# Fitting a minibinder to a SnoaL-like domain

A tyrosine, with its broad ring and polar tip, sits on a strand of a SnoaL-like domain-containing protein from Pseudovibrio. That protein is our target, and its prospective partner is an 84-residue minibinder.

Target sequence: METAYTIANRINSFFQNLDEGQWKTAQESLFDPVYLEDALCGAEPACQTSPQLAMDRMKAFLTRFDASLHYISNIIVESQEQKACARLYSTRTYHKTGASPPGFLKIYGIYEMSLVNSGGQWQIDFLKFSERFREGSSALLDLEPDAE

Starting binder: GLAALLRANPELNLSEEEFVRRVARILKRKFPDISIEEIEEELRKYGGLPAPSSPEEGFYWTFVFPGKKPEGVFIPIEDILAER

Computed backbone of the complex, before any changes:
Amino acid sequence: METAYTIANRINSFFQNLDEGQWKTAQESLFDPVYLEDALCGAEPACQTSPQLAMDRMKAFLTRFDASLHYISNIIVESQEQKACARLYSTRTYHKTGASPPGFLKIYGIYEMSLVNSGGQWQIDFLKFSERFREGSSALLDLEPDAE
Amino acid sequence: GLAALLRANPELNLSEEEFVRRVARILKRKFPDISIEEIEEELRKYGGLPAPSSPEEGFYWTFVFPGKKPEGVFIPIEDILAER
């Protein structure tokens, strides 16, 4: 079995679960504790936190929008025994129908991660996003999270 | 690896051996029941690990020692520089 493929699949599944609103399933991909550095989710300064609190931040961010797509590519994985790291490109695409101004926000950047194999499962213990540039409307970031 | 980490943090001005020695002594205080040799061996396995955006603050690593639950450790750069 290819360890790099298993890790890449874990990473792909994490982002797919976020975009599909499968919060509990996405949370299972996170190690306790997890280091989160993501300005969009309000994790600046970066912090070591629990999977539940990290997921609460991501959910609060993502429920501002009608839809999100974390397109990821150029995944490079390095692993040794029970530890791994990954670097990948991402376009974080967010959309809100009927917003004024209506539209979208695309944020292009790089995810850097580390993972640990705990009990036979790879879990993310370090998650960092670094923005390179964006296009669209940053006003979408001022929308309120969906309380319901 | 460690070599890449040290190239990215030239202000440390440390050889790989000295970096491992200093970090291992810091970790020995946190894990007193783990031998210094086991700690150094674990450190040398961590190639390519990501670092926070502010390297002046430090490095976060999760260590997996035999018989221990995995534990995340934050190691400030100033502690590494102060360790002799």

Each step mutates the current lead, the best design so far, and is compared with it. All structures and changes in binding here come from computation, not experiment.

## The binder's central strands and their neighbours

Step 1 mutates binder Leu49 to Trp in a loop and Pro52 to Gln in the first strand. Predicted binding is essentially unchanged, so the starting design stays. Neither version can be placed reliably on the target.

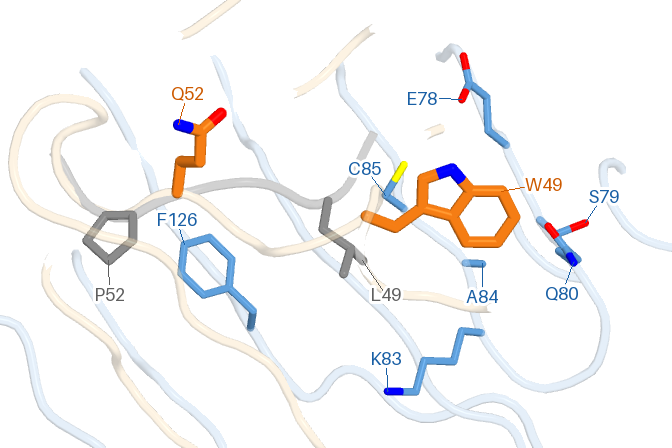
Leu49 to Trp and Pro52 to Gln, with old side chains gray, new ones orange, and target residues, including Glu78, Lys83 and Phe126, blue. Only one of the repeated predictions is pictured each time, with dashes for its possible hydrogen bonds; the discussion ignores those that don't recur across predictions.

Step 2 combines Tyr60 to Asn and Thr62 to Ile in the second strand with Pro70 to Trp in a loop. This is a poorer predicted binder, with no dependable structure to explain why.

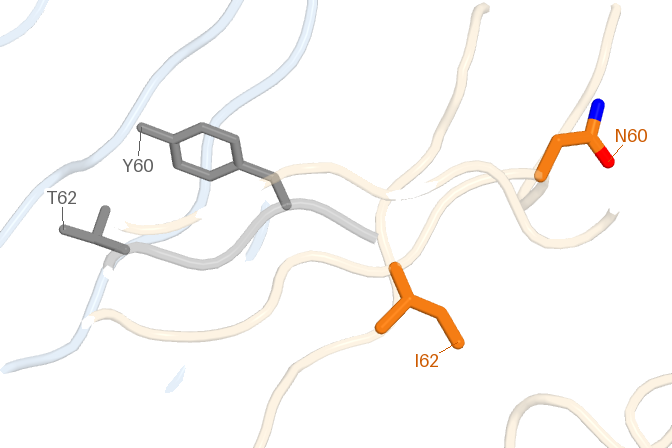
Tyr60 to Asn and Thr62 to Ile, with the old binder overlaid on the new pose and no target residue in range.

In step 3, Tyr46 to Glu weakens predicted binding. The third helix trades a ring for a negative charge, but its contacts remain unknown.

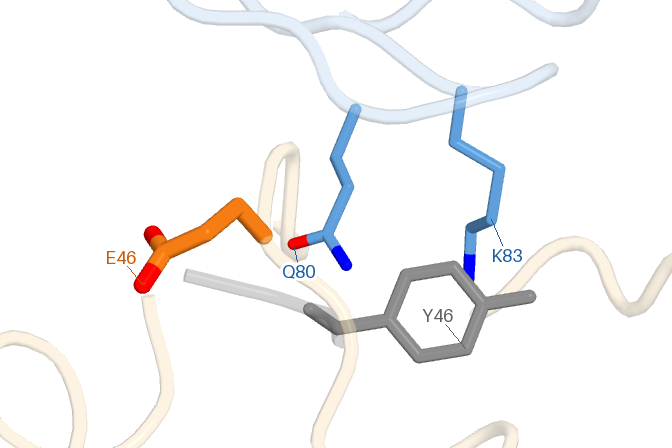
Tyr46 to Glu, with target Gln80 and Lys83.

Step 4 tries Leu49 to Ile, Ala51 to Trp and Pro52 to Val, and predicted binding is weaker. Extra hydrophobic bulk around the first strand leaves the placement unresolved.

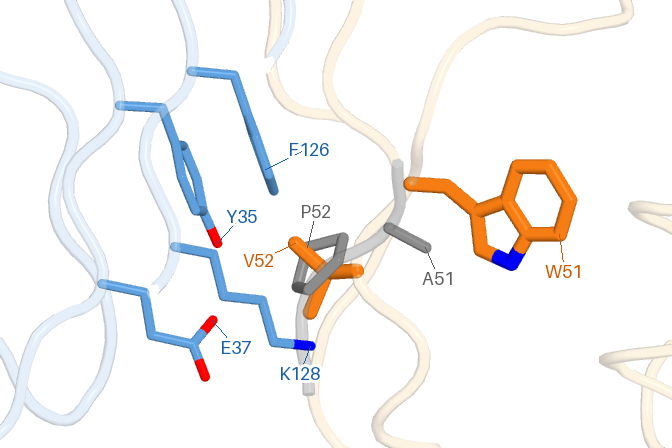
Pro52 to Val and Ala51 to Trp, with target Tyr35, Glu37, Phe126 and Lys128.

## Around target Tyr35 and Cys85

Step 5 pairs Lys68 to Arg in a loop with Phe74 to Met in the third strand. Predicted binding is stronger, and this becomes the current lead. A credible complex emerges, with binder Met74 against target Tyr35 and binder Arg68 making no consistent contact. Flexible methionine may fit the ring well, though neither mutation is tested alone.

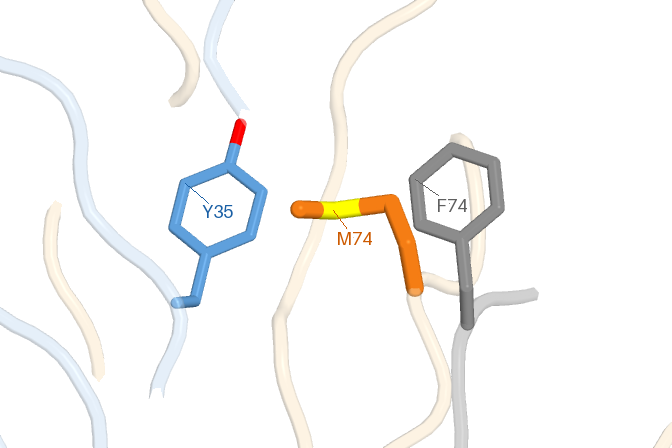
Phe74 to Met, with target Tyr35.

Step 6, Gly48 to Glu, gives a much poorer predicted binder. This loop glycine grazes target Cys85, and the variant has no clear placement. The loop may need glycine's small size or backbone freedom.

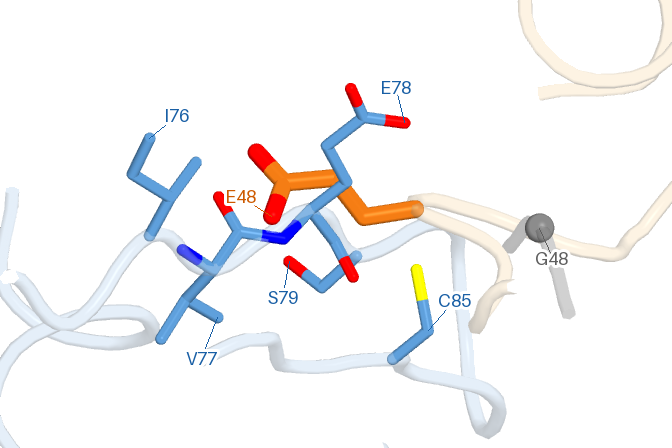
Gly48 to Glu, overlaid on the earlier pose, with target Glu78, Ser79 and Cys85.

Step 7 makes Val64 to Ile in a loop and returns Met74 to Phe. Predicted binding holds about level, so the current lead stays. Binder Ile64 newly brushes target Phe31 and Ser118, while binder Phe74 only skims target Tyr35. Elsewhere, binder Lys45 forms a salt bridge with target Glu81, binder Pro52 meets target Glu112 and Met113, and binder Glu57 no longer sits near target Glu37. Gains and losses may cancel, and methionine appears dispensable in this combination.

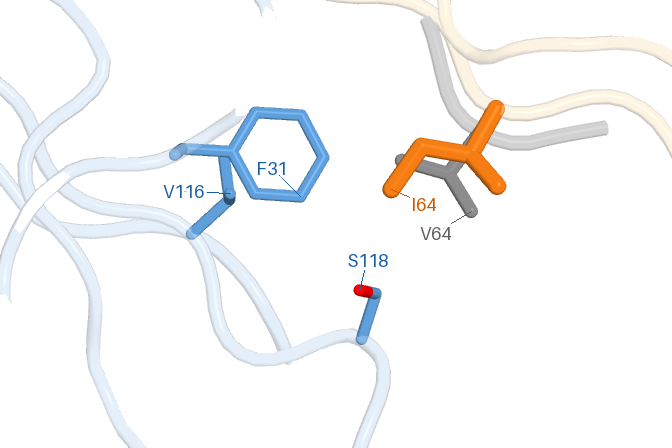
Val64 to Ile, with target Phe31, Val116 and Ser118.

Step 8 couples Glu57 to Arg in the second strand with Met74 to Phe, and predicted binding weakens. Reversing a negative charge near target Glu37 should relieve repulsion, yet the placement becomes uncertain. The contacts do not explain this.

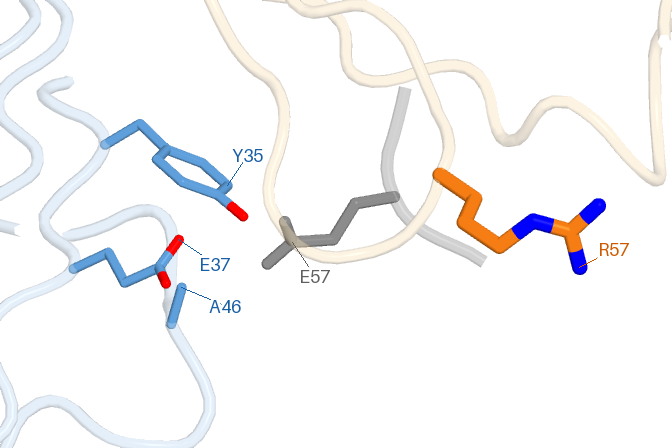
Glu57 to Arg, with target Tyr35, Glu37 and Ala46.

## Along the target's strands

With Pro50 to Glu and Phe63 to Ile, step 9 is a far poorer predicted binder. The loop proline rests against target Glu112 and Phe126, whereas binder Phe63, in the second strand, has no regular target partner. The complex becomes ill-defined, perhaps through charge repulsion or a disturbed binder fold.

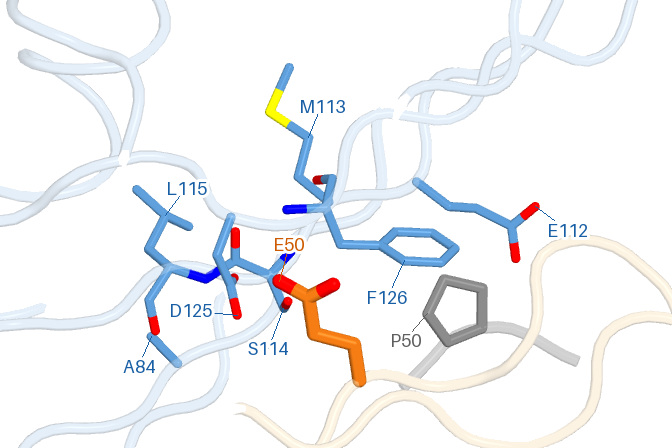
Pro50 to Glu, overlaid on the earlier pose, with target Glu112, Asp125 and Phe126.

Step 10 introduces Lys45 to Leu in the third helix and Gly72 to Tyr in the third strand. Predicted binding falls sharply. The lysine lightly contacts target Gln80, Glu81 and Lys83, and the glycine has a backbone hydrogen bond to target Gln48. Lost charge or added bulk could explain why the variant has no reliable placement.

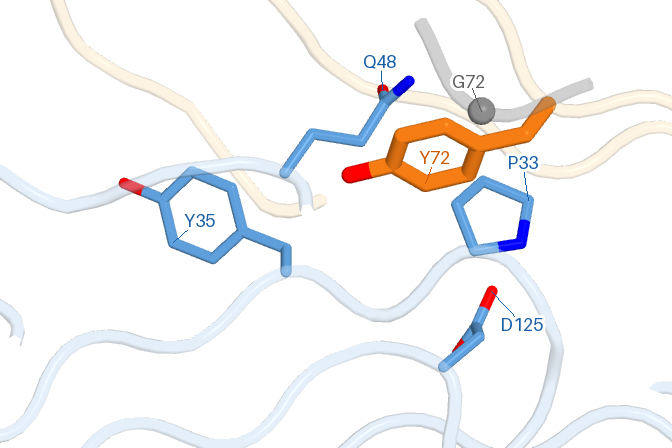
Gly72 to Tyr, with target Pro33, Tyr35, Gln48 and Asp125.

In step 11, Gly47 to Asp makes predicted binding much weaker. This loop glycine just reaches target Glu78, Lys83 and Cys85. Aspartate leaves the arrangement unresolved, possibly by straining the loop or repelling that glutamate.

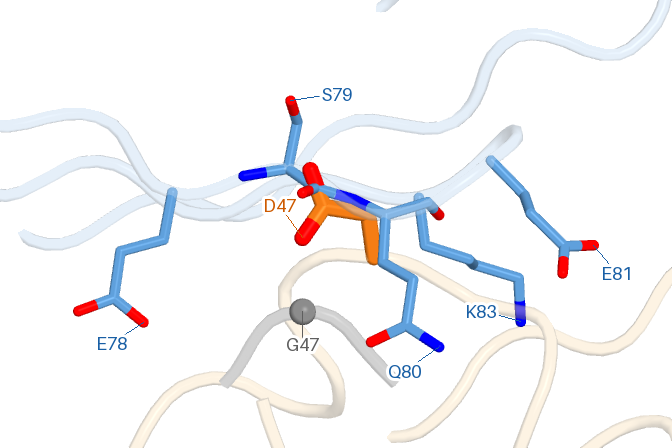
Gly47 to Asp, overlaid on the earlier pose, with target Glu78, Glu81 and Lys83.

## Target Glu37 and the adjoining loop

Step 12 brings Ser35 to Pro and Pro55 to Trp in loops, plus Pro52 to Phe in the first strand. Predicted binding is much stronger, and all three enter the current lead. None of the old residues contacts the target consistently. Now the binder shifts, and its Trp55 lies against target Glu37, Asp38, Ala39 and Ala46. Binder Phe52 makes a backbone hydrogen bond to target Lys128, while binder Pro35 has no lasting contact.

Binder Ser54 also gains hydrogen bonds to target Glu37 and Lys128, binder Lys45 forms a salt bridge with target Glu81, and binder Glu57 leaves the like charge of target Glu37. Proline restricts the backbone and lacks an amide hydrogen, so removing two may help this segment pair with the target while tryptophan supplies surface. The individual contributions cannot be separated.

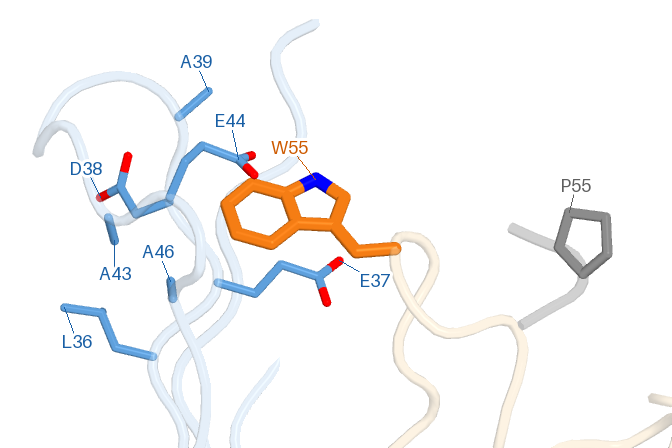
Pro55 to Trp, with the old binder overlaid on the new pose, beside target Glu37, Asp38, Ala39 and Ala46.

Step 13 tests Lys45 to Tyr and Trp55 to Tyr, yielding a much poorer predicted binder. Binder Tyr45 hydrogen-bonds to target Gln80 and Glu81 but cannot keep the salt bridge. Binder Tyr55 leans only on target Pro45, and the backbone hydrogen bonds of binder Phe52 and Ser54 disappear. Both the charge and the larger ring may matter.

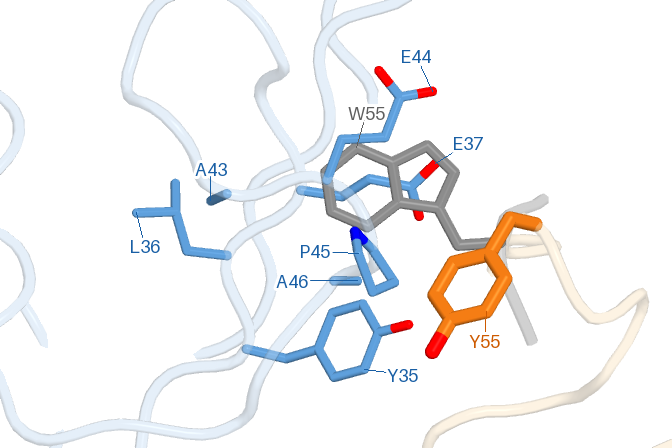
Trp55 to Tyr, with target Glu37, Pro45 and Ala46.

## Around target Phe31 and Asp125

After Phe52 to Leu and Gly72 to Asn in step 14, predicted binding is far weaker. Binder Leu52 keeps the backbone bond to target Lys128, but binder Asn72 exchanges the bond to target Gln48 for contact with target Pro33. Binder Tyr60 gains packing against target Asp125 as binder Thr62 loses it against target Phe31. A side chain at position 72 may nudge these strands out of place.

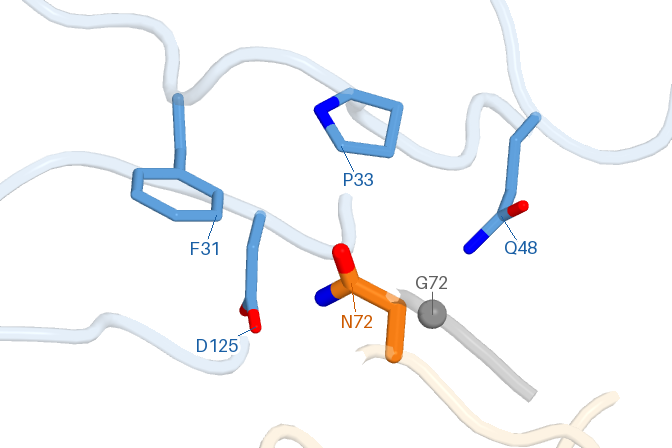
Gly72 to Asn, with target Phe31, Pro33, Gln48 and Asp125.

Step 15 combines Glu56 to Ala, Thr62 to Glu and Pro70 to Lys, and predicted binding drops steeply. In the current lead, Thr62 nestles against target Phe31 and Val116, hydrogen-bonds to target Asp125 and has a backbone bond to target Lys83. In the binder's loops, Pro70 also meets target Phe31, and Glu56 grazes target Tyr35. The variant cannot be placed with confidence, plausibly because its Glu62 would face an aspartate.

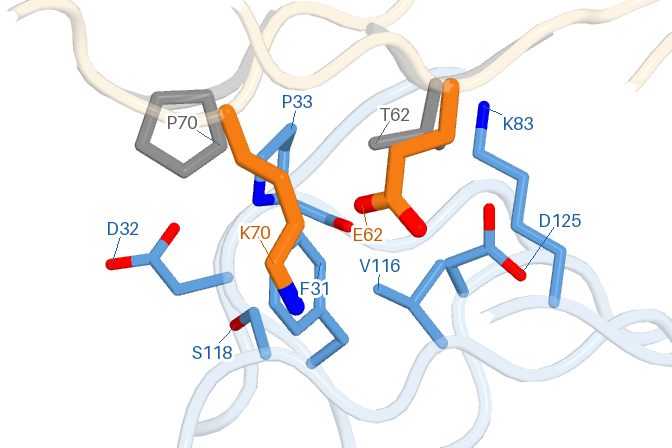
Thr62 to Glu and Pro70 to Lys, overlaid on the earlier pose, with target Phe31, Val116 and Asp125.

Step 16 makes Ala4 to Ser, Tyr60 to Val and Thr62 to Ser. The result is a far poorer predicted binder with an uncertain placement. Binder Ala4, in the first helix, has no stable contact, but binder Tyr60 sits against target Tyr35 and Phe126 and hydrogen-bonds to target Gln48. Valine lacks its ring and hydroxyl, and serine lacks threonine's methyl, so lost packing is a likely contributor.

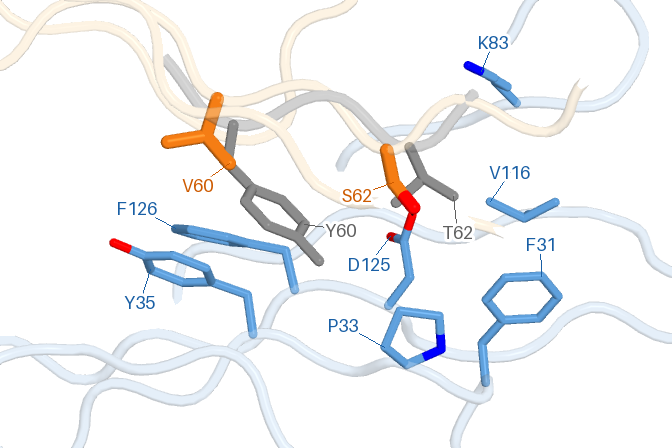
Thr62 to Ser and Tyr60 to Val, with target Phe31, Tyr35, Asp125 and Phe126.

## The binder's third helix and strands

Step 17, Ile39 to Leu, strengthens predicted binding and is carried forward. Neither side chain, in the third helix, contacts the target consistently, although binder Gly1 gains a backbone hydrogen bond to target Glu78. The effect may be indirect, through helix packing.

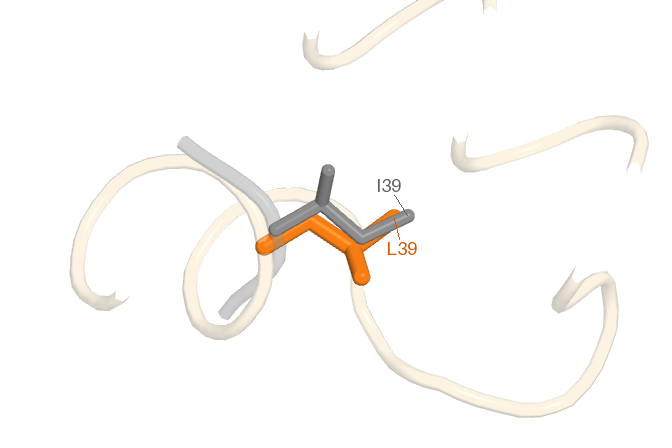
Ile39 to Leu, with no target residue near enough to show.

Step 18 pairs Ser53 to Asp with Thr62 to Val, and predicted binding is much weaker. These strand residues hydrogen-bond to target Glu37 and Asp125 respectively. Aspartate would put acid beside acid, and valine keeps threonine's shape without its hydroxyl. Either could explain why a well-defined complex is lost.

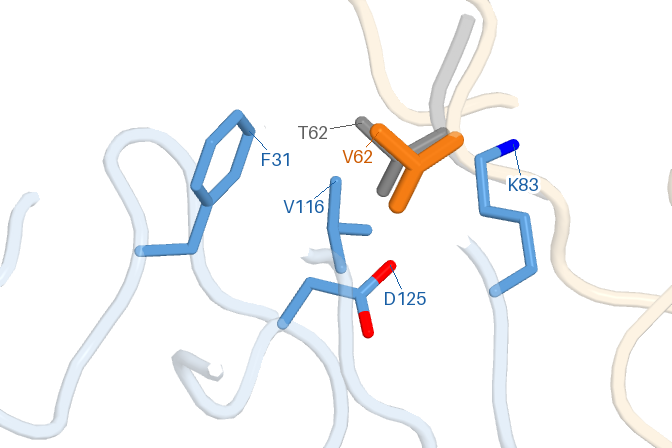
Thr62 to Val, overlaid on the earlier pose, with target Phe31, Lys83, Val116 and Asp125.

## The whole interface

The best design comes from step 17 and is a far better predicted binder than the start, with a confidently modelled interface. It carries Ser35 to Pro, Ile39 to Leu, Pro52 to Phe, Pro55 to Trp, Lys68 to Arg and Phe74 to Met.

Final binder: GLAALLRANPELNLSEEEFVRRVARILKRKFPDIPIEELEEELRKYGGLPAFSSWEEGFYWTFVFPGRKPEGVMIPIEDILAER

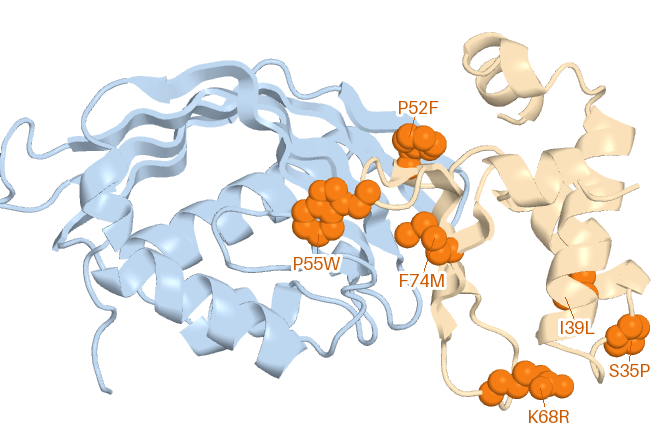
The final complex, with the target pale blue, the binder pale orange and side chains that differ from the start as orange spheres.

The predictions favor a binder whose residues 52 to 54 hydrogen-bond to target Lys128 and Glu37, followed by tryptophan at 55 to cover the adjoining loop. They favor tyrosine at 60 against target Tyr35 and Phe126, and threonine at 62 to combine packing with a bond to target Asp125. Lysine at 45 complements target Glu81, while proline at 70 and a hydrophobic residue at 74 meet target Phe31 and Tyr35. Most of these preferences are inferred from grouped mutations.

The clearest thing to avoid is an acid replacing binder Gly47 or Gly48. With less certainty, the predictions also disfavor acids at binder positions 50, 53 and 62, and larger residues in place of Gly72.